# Substitutions in a minibinder against a Bacillota protein arginine phosphatase

The binder covers a patch on the low molecular weight protein arginine phosphatase from Bacillota where loops and neighbouring helices meet. Leucine, alanine, proline and methionine make much of this surface nonpolar, while one edge carries threonine, serine and glutamate.

Target sequence: MKEKEKKKILFVCTGNTCRSIMAQALAQKDLEDFEEETGKDLEFYSAGLAALPGEGASPPARQVLEEEGIKVDHHQARLLTPSLVEEAFLVLTMTLRHKETILALMPQAEHKVFTLKEFLLKEGERGPLNVDDPFGQSVESYREIQEEFKKILPRLIDKIKRKD

Starting minibinder, 92 residues: QEVIEEAIEIIREILEADEDDEEDVEKLVEKILQPANAKEVLRKLLDKLAREFNFKYAQWFMSILENLSSPEQLRSFLKELLKEIKRDRRRQ

This is the structural model for those sequences.
């Protein structure tokens, strides 16, 4: 009997109600669009460094995801724990400050913790490292973040597959 | 206060059990969250866990605790803390 070990890809923001759940949902949709079995060994999830456990996705995040046909009504915010970091194959934070906070508390995780944007940079490419916090802003700010995710997240699955 | 000593004793019982005992976890949650100063009780508990149980991730949970305020947040925090303590103990 052959058992596949799932690679857990963990997205991290502060509250797990906006950026990280949006990234998780869009990456999961991208994964479902792959025709091959390679995606069956990946699992996307998310957590927040100061999450209110059980809180749903924020209304603007839910709205922009629903515009893409993605429902996250069942989402419950999850607190980031050392076990989640240890179990993850890859930890992708929305900001550099998130990354630095995790590594200050778990320096041994340095090999698997990156900001999302730095992880997806091509060799020699430069760019912003942060996904800005849309909290308290309009739905348009959330839509801009979603459009950015739609552009960069397809690279994530390809990059993970190539490292295999 | 006596609440901290009772909490530690319940944690010892939870850690000695081979399986999760949901009633013992619920007893602990009730003890810690009933006082009006639940966050201060949790701070002292974390300090004691670091010193007496050699809990590796006490600073992680201390950092998270400072951003929590609602009873729901503190309840979920405590449940996650207990899971991490059990995991940490099995490594020792």
């Amino acid at each position: 009997m052959k058992e596949k070990e799932k690679k857990k890809i963990l997205f991290v923001c502060t509250g797990n109600t906006c950026r990280s759940i949006m990234a998780q949902a869009l990456a999961q949709k991208d994964l479902e669009d792959f025709e091959e079995e390679t995606g069956k060994d990946l699992e996307f999830y998310s957590a927040g460094l100061a999450a209110l456990p059980g809180e749903g996705a924020s209304p603007p995040a839910r709205q922009v995801l629903e515009e893409e046909g993605i429902k996250v009504d069942h989402h419950q915010a999850r607190l980031l724990t050392p076990s989640l970091v240890e179990e993850a194959f890859l930890v992708l934070t929305m900001t550099l400050r998130h990354k630095e906070t995790i590594l200050a508390l778990m320096p041994q995780a340095e090999h698997k913790v990156f900001t999302l944007k730095e992880f997806l940079l091509k060799e020699g490419e430069r760019g912003p490292l942060n996904v800005d916090d849309p909290f308290g802003q309009s739905v348009e700010s959330y839509r801009e973040i979603q459009e950015e995710f739609k552009k960069i997240l397809p690279r994530l699955i390809d990059k993970i597959k190539r490292k295999d | 206060q006596e609440v901290i000593e009772e909490a530690i004793e319940i944690i010892r019982e939870i850690l000695e059990a081979d399986e999760d005992d949901e009633e013992d976890v619920e007893k602990l949650v009730e003890k810690i969250l009933q006082p009006a100063n639940a966050k201060e009780v949790l701070r002292k508990l974390l300090d004691k866990l670091a010193r007496e149980f050699n809990f590796k991730y006490a600073q992680w949970f201390m950092s998270i605790l400072e951003n929590l305020s609602s009873p729901e947040q503190l309840r979920s925090f405590l449940k996650e803390l207990l899971k991490e303590i059990k995991r940490d103990r099995r490594r020792q």

The binder approaches with helices 4 and 5 and the loop before helix 4. Its W60 and F61 lie against target P82, and its E84, R87 and R91 face the polar edge formed by target T81, S83, E86 and E87. All structures and binding changes here come from a computational assessment of predicted interfaces, and none is measured. Each round modifies the incumbent, the best design so far, and substitutions always refer to the binder.

## Round 1: Q59A, E72R, E80K

Binder Q59 grazes target L105, E80 grazes target T81, and E72 has no consistent partner. Together, the substitutions are predicted to weaken binding, so the starting design stays. The variant cannot be placed reliably on the target, which leaves the cause open.

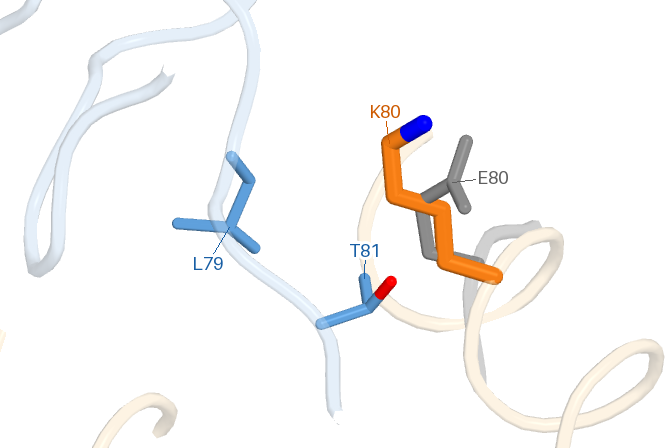
E80K beside target L79 and T81, with the old side chain in gray, the new one in orange and target residues in blue. The close-ups each come from a single predicted structure, whose polar contacts are dashed; some don't hold up in repeat predictions, and the text doesn't count them.

## Round 2: Q59K, L68F, E84D

Binder Q59 and L68 only brush target L105 and A51, respectively, while E84 hydrogen-bonds to target T81 and S83. Predicted affinity rises, and all three substitutions are carried forward.

F68 rests against target L52 and L79, the shorter D84 keeps the hydrogen bonds, and K59 remains marginal. Binder W60 and F61 gain contact with target L49 and T81, respectively, though R87 loses its hydrogen bond to target S83. Better coverage of the leucines is a plausible reason, but no substitution is isolated.

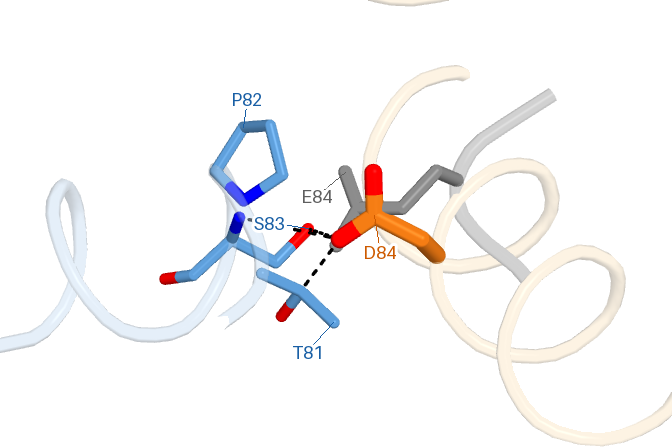
E84D with target T81, P82 and S83.

## Round 3: E16A, A17L, L33M

None of these binder residues holds a contact with the target. The set is expected to reduce affinity and is dropped. The new side chains also stay off the interface, yet W60 loses target L49 and binder E80 shifts from target L79 to T81. An indirect change in helix packing may be responsible.

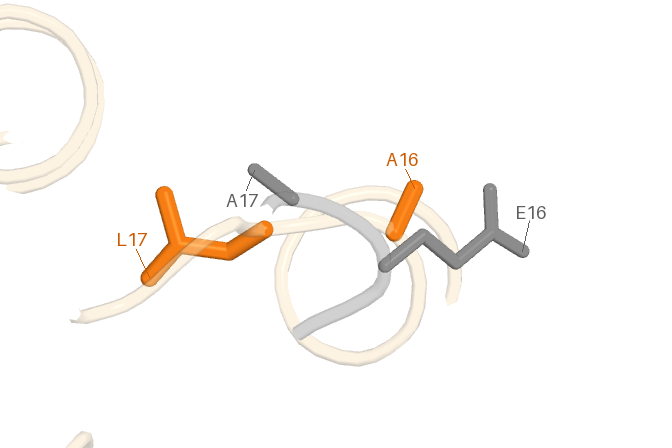
E16A and A17L, with no target residue near enough to draw.

## Round 4: E80M

In the incumbent, binder E80 lies against target P53 and L79. With methionine, predicted affinity falls sharply, and E80 stays. No dependable bound arrangement emerges. Nonpolar neighbours might seem to invite methionine, so the contacts do not explain the loss.

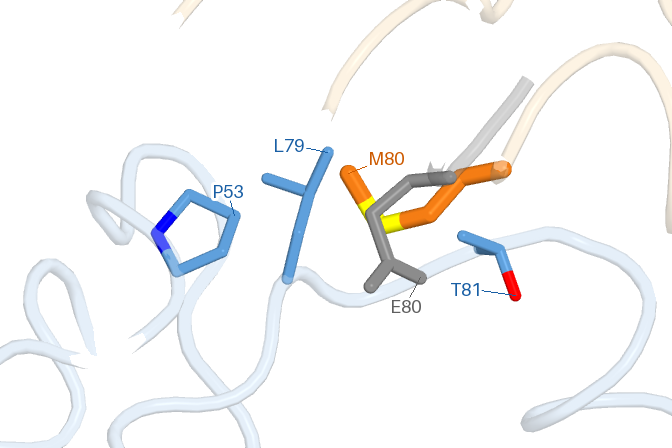
E80M with target P53, L79 and T81.

## Round 5: Y57G, Q73I, D84N

Binder Y57 covers target P82 and M106 and hydrogen-bonds to target E86 and Q108. Q73 touches target L52, and D84 bonds to target T81 and S83. The combination is predicted to weaken binding greatly and is rejected. Its placement is uncertain. Removing the ring and neutralizing the aspartate could each be costly, but their effects cannot be separated.

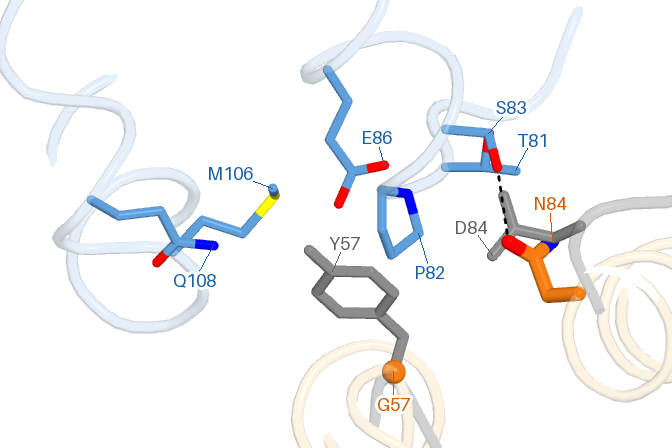
Y57G and D84N with target T81, P82, S83, E86, M106 and Q108.

## Round 6: W60Y, D84V, R87K

Binder W60 sits among target L49, P82, I102, L105 and M106 and hydrogen-bonds to the backbone of target L80. D84 bonds to target T81 and S83, and R87 forms a salt bridge with target E87. A large fall in predicted affinity leaves the incumbent in place.

There is no trustworthy complex to inspect. Tyrosine probably cannot reproduce both the indole's shape and its hydrogen bond, and valine's side chain cannot accept the bonds that aspartate does.

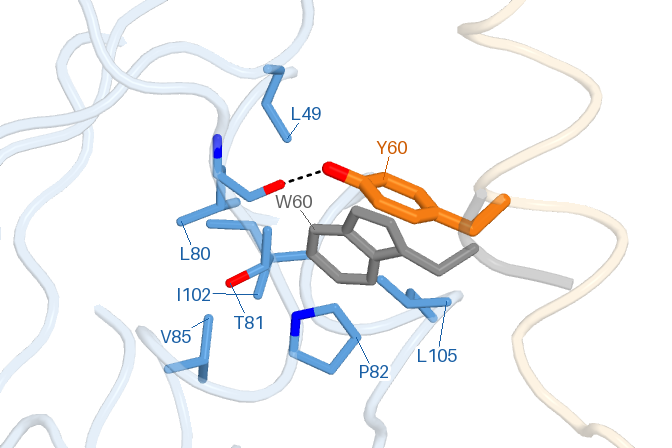
W60Y among target L49, L80, P82, I102 and L105.

## Round 7: I64Q, K79R, D88Y

Binder I64 leans on target L79, K79 has no lasting contact, and D88 sits near the like charge of target E86. These substitutions are expected to enhance affinity, and the variant becomes the incumbent.

Q64 keeps the contact with target L79 and adds hydrogen bonds to the backbone of target L49 and L80, while F68 gains target A51. Neither R79 nor Y88 engages the target steadily. The gain may come from the amide satisfying backbone groups within a nonpolar patch, from relief of charge repulsion, or from both.

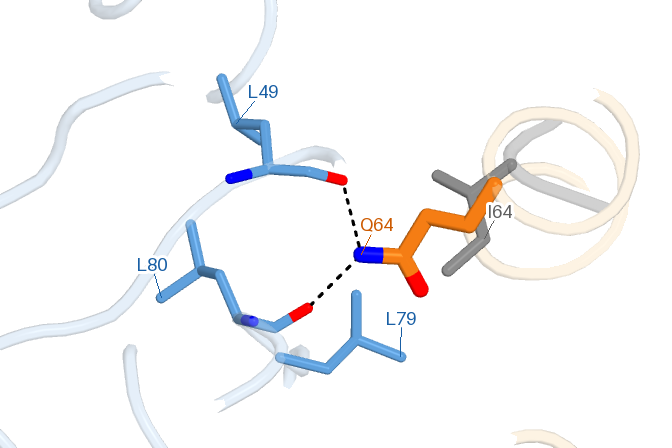
I64Q with target L49, L79 and L80.

## Round 8: Y57F, Q64S, F68D

Binder Y57 bonds to target E86 and Q108, Q64 bonds to the target backbone, and F68 covers target A51, L52 and L79. Predicted affinity drops steeply, so none is kept. The binding geometry is unresolved. Possible costs are the missing tyrosine hydroxyl, serine's short reach and a charge placed beside leucines.

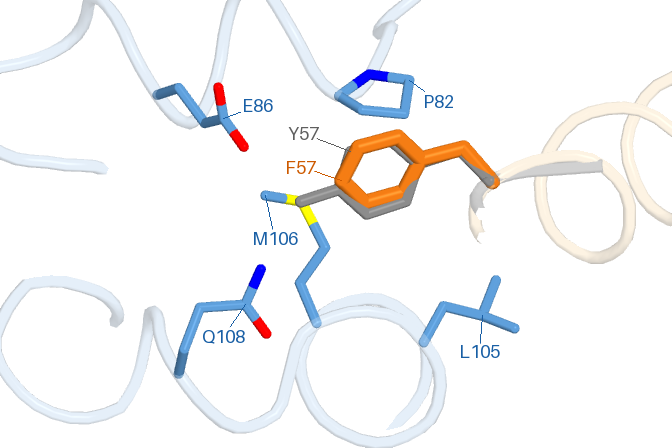
Y57F with target P82, E86, M106 and Q108.

## Round 9: N67S, F68W, D84Q

Binder N67 touches target A50, F68 lies on the adjoining leucines, and D84 bonds to target T81 and S83. The set is expected to reduce affinity substantially, and the incumbent holds. Without a reliable complex, the reading is tentative: tryptophan may be too bulky, and glutamine may overshoot the aspartate's partners.

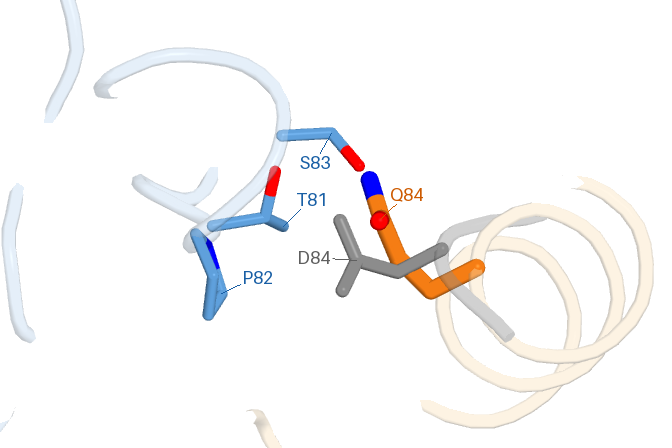
D84Q with target T81, P82 and S83, the variant laid onto the earlier design's pose.

## Round 10: Y57N, Q64S, R91N

Binder Y57 and R91 both engage target E86, by hydrogen bond and salt bridge, while Q64 bonds to the backbone of target L49 and L80. The changes are predicted to weaken binding and are discarded.

N57 retains only target P82, S64 scarcely reaches target L49 and L79, and N91 has no stable partner. Binder D84 also loses its bond to target T81. The shorter side chains seem unable to sustain the polar network.

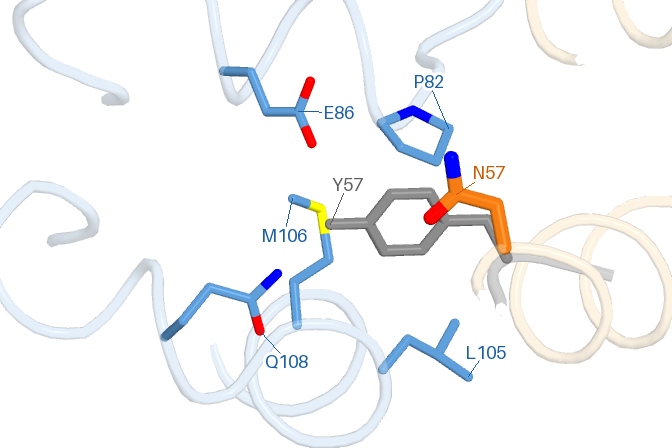
Y57N with target P82, E86, M106 and Q108.

## Round 11: F68V, F77L, R87D

Binder F68 covers target A51, L52 and L79, F77 skims target L79, and R87 pairs with target E87. Predicted affinity falls far below that of the incumbent, which stays. The variant has no well-defined placement. Smaller nonpolar groups may cover less surface, and binder D87 would likely repel target E87.

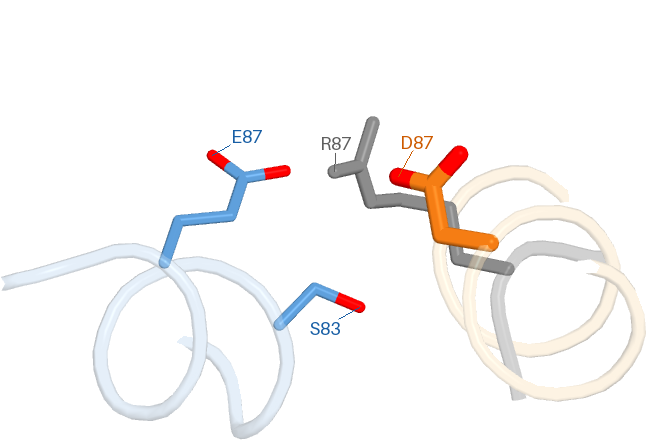
R87D with target S83 and E87.

## Round 12: S63V

Binder S63, on helix 4, makes no sustained target contact. Valine is predicted to strengthen binding and joins the incumbent. V63 reaches target L105, and binder E80 picks up contact with target P53. This substitution stands alone, so it earns the credit, probably for extending the nonpolar surface beside W60.

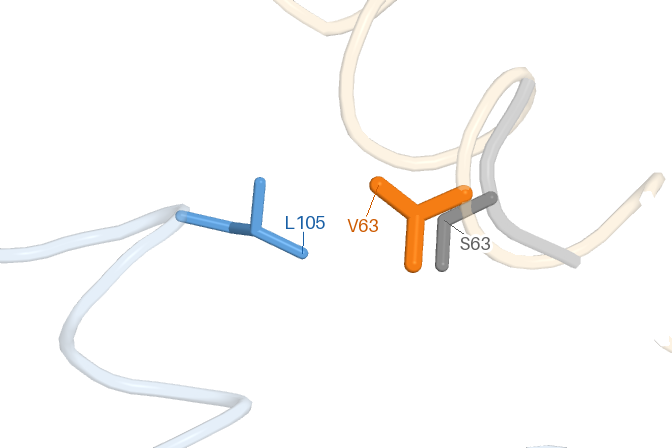
S63V with target L105.

## Round 13: E13R

Binder E13 lies on helix 1, away from the target. Predicted affinity is essentially unchanged, and E13 is retained. Arginine finds no target partner either, which likely explains why the charge reversal is tolerated.

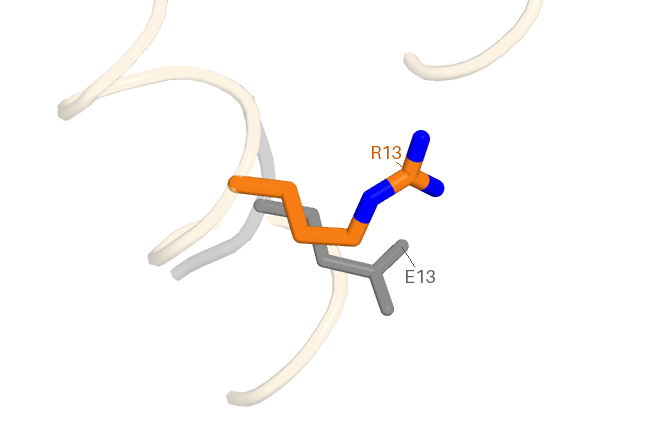
E13R, with no target residue close enough to show.

## Round 14: I4V

Binder I4, also on helix 1, is outside the interface. Valine is expected to leave affinity about the same, so the incumbent continues. V4 is equally uninvolved, and the binder appears to accommodate the smaller side chain.

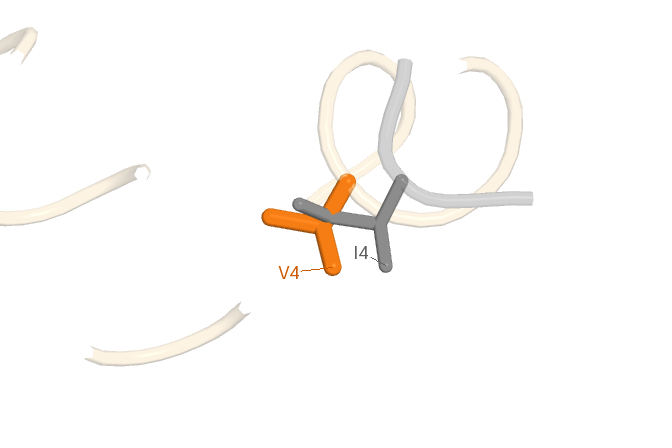
I4V, with no target residue within drawing range.

## Round 15: E80W

Binder E80 rests on target P53 and L79. With tryptophan, predicted affinity falls, and glutamate is kept. W80 preserves these contacts and adds target R78, so lost contact is not the explanation. Since methionine also fares poorly, this position may prefer a charged, well-hydrated group to nonpolar bulk.

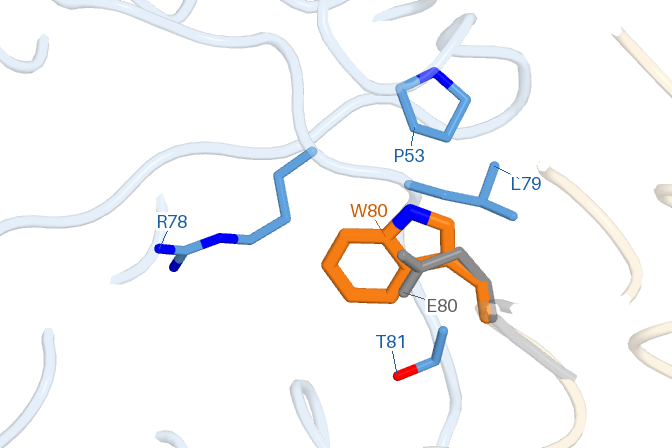
E80W with target P53, R78, L79 and T81.

## Round 16: R87N

Binder R87 touches target S83 and forms a salt bridge with target E87. Predicted affinity holds roughly level, and R87 stays. N87 only brushes target S83, the bridge disappears, and binder D84 sits less snugly against target S83. The bridge apparently adds little, perhaps because water competes for both charges.

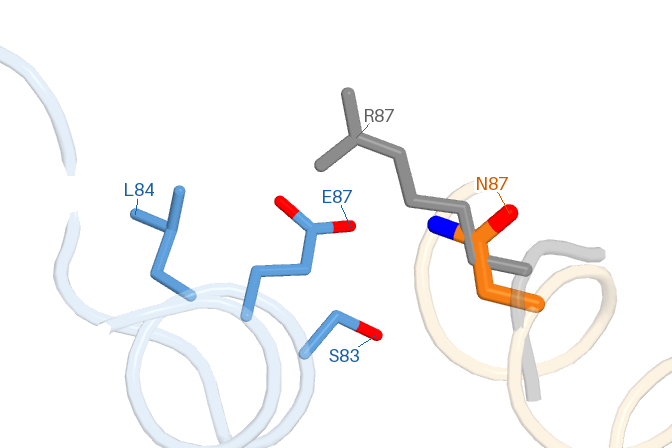
R87N with target S83, L84 and E87.

## The final design

The best design is the incumbent from round 12, carrying Q59K, S63V, I64Q, L68F, K79R, E84D and D88Y. Its interface is modelled with confidence, and its predicted affinity is far above that of the start.

Final sequence: QEVIEEAIEIIREILEADEDDEEDVEKLVEKILQPANAKEVLRKLLDKLAREFNFKYAKWFMVQLENFSSPEQLRSFLRELLKDIKRYRRRQ

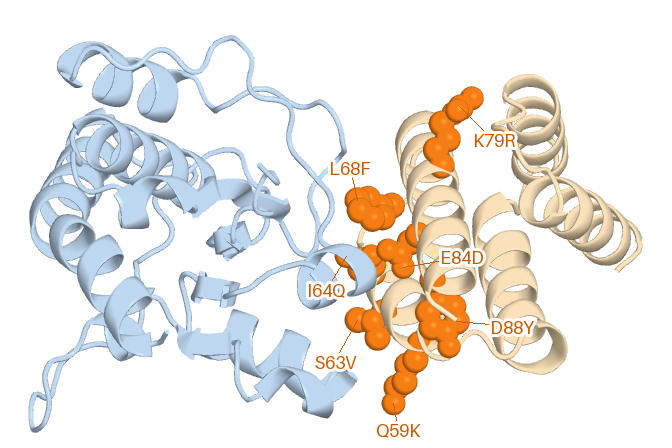
The whole final complex, with the target in pale blue, the binder in pale orange and side chains that differ from the start as orange spheres.

## What this target wants from a binder

The predictions favor a nonpolar centre anchored by hydrogen bonds. Binder W60 and F61 cover the region around target P82, and a small nonpolar V63 extends the contact with target L105. F68 covers the neighbouring loop, meeting target A50 and A51 in the final model. The favored polar groups are Q64 for the backbone of target L49 and L80, D84 for target T81 and S83, Y57 for target E86 and Q108, and R91 for target E86. Of these preferences, only V63 is tested alone, and F61 is never varied.

The predictions argue against nonpolar replacements for binder E80 and, less directly, against shrinking Y57, W60, Q64 or F68, neutralizing D84, or placing acids opposite target E86 and E87. The salt bridge from binder R87 appears dispensable, and the single substitutions on helix 1 make little difference.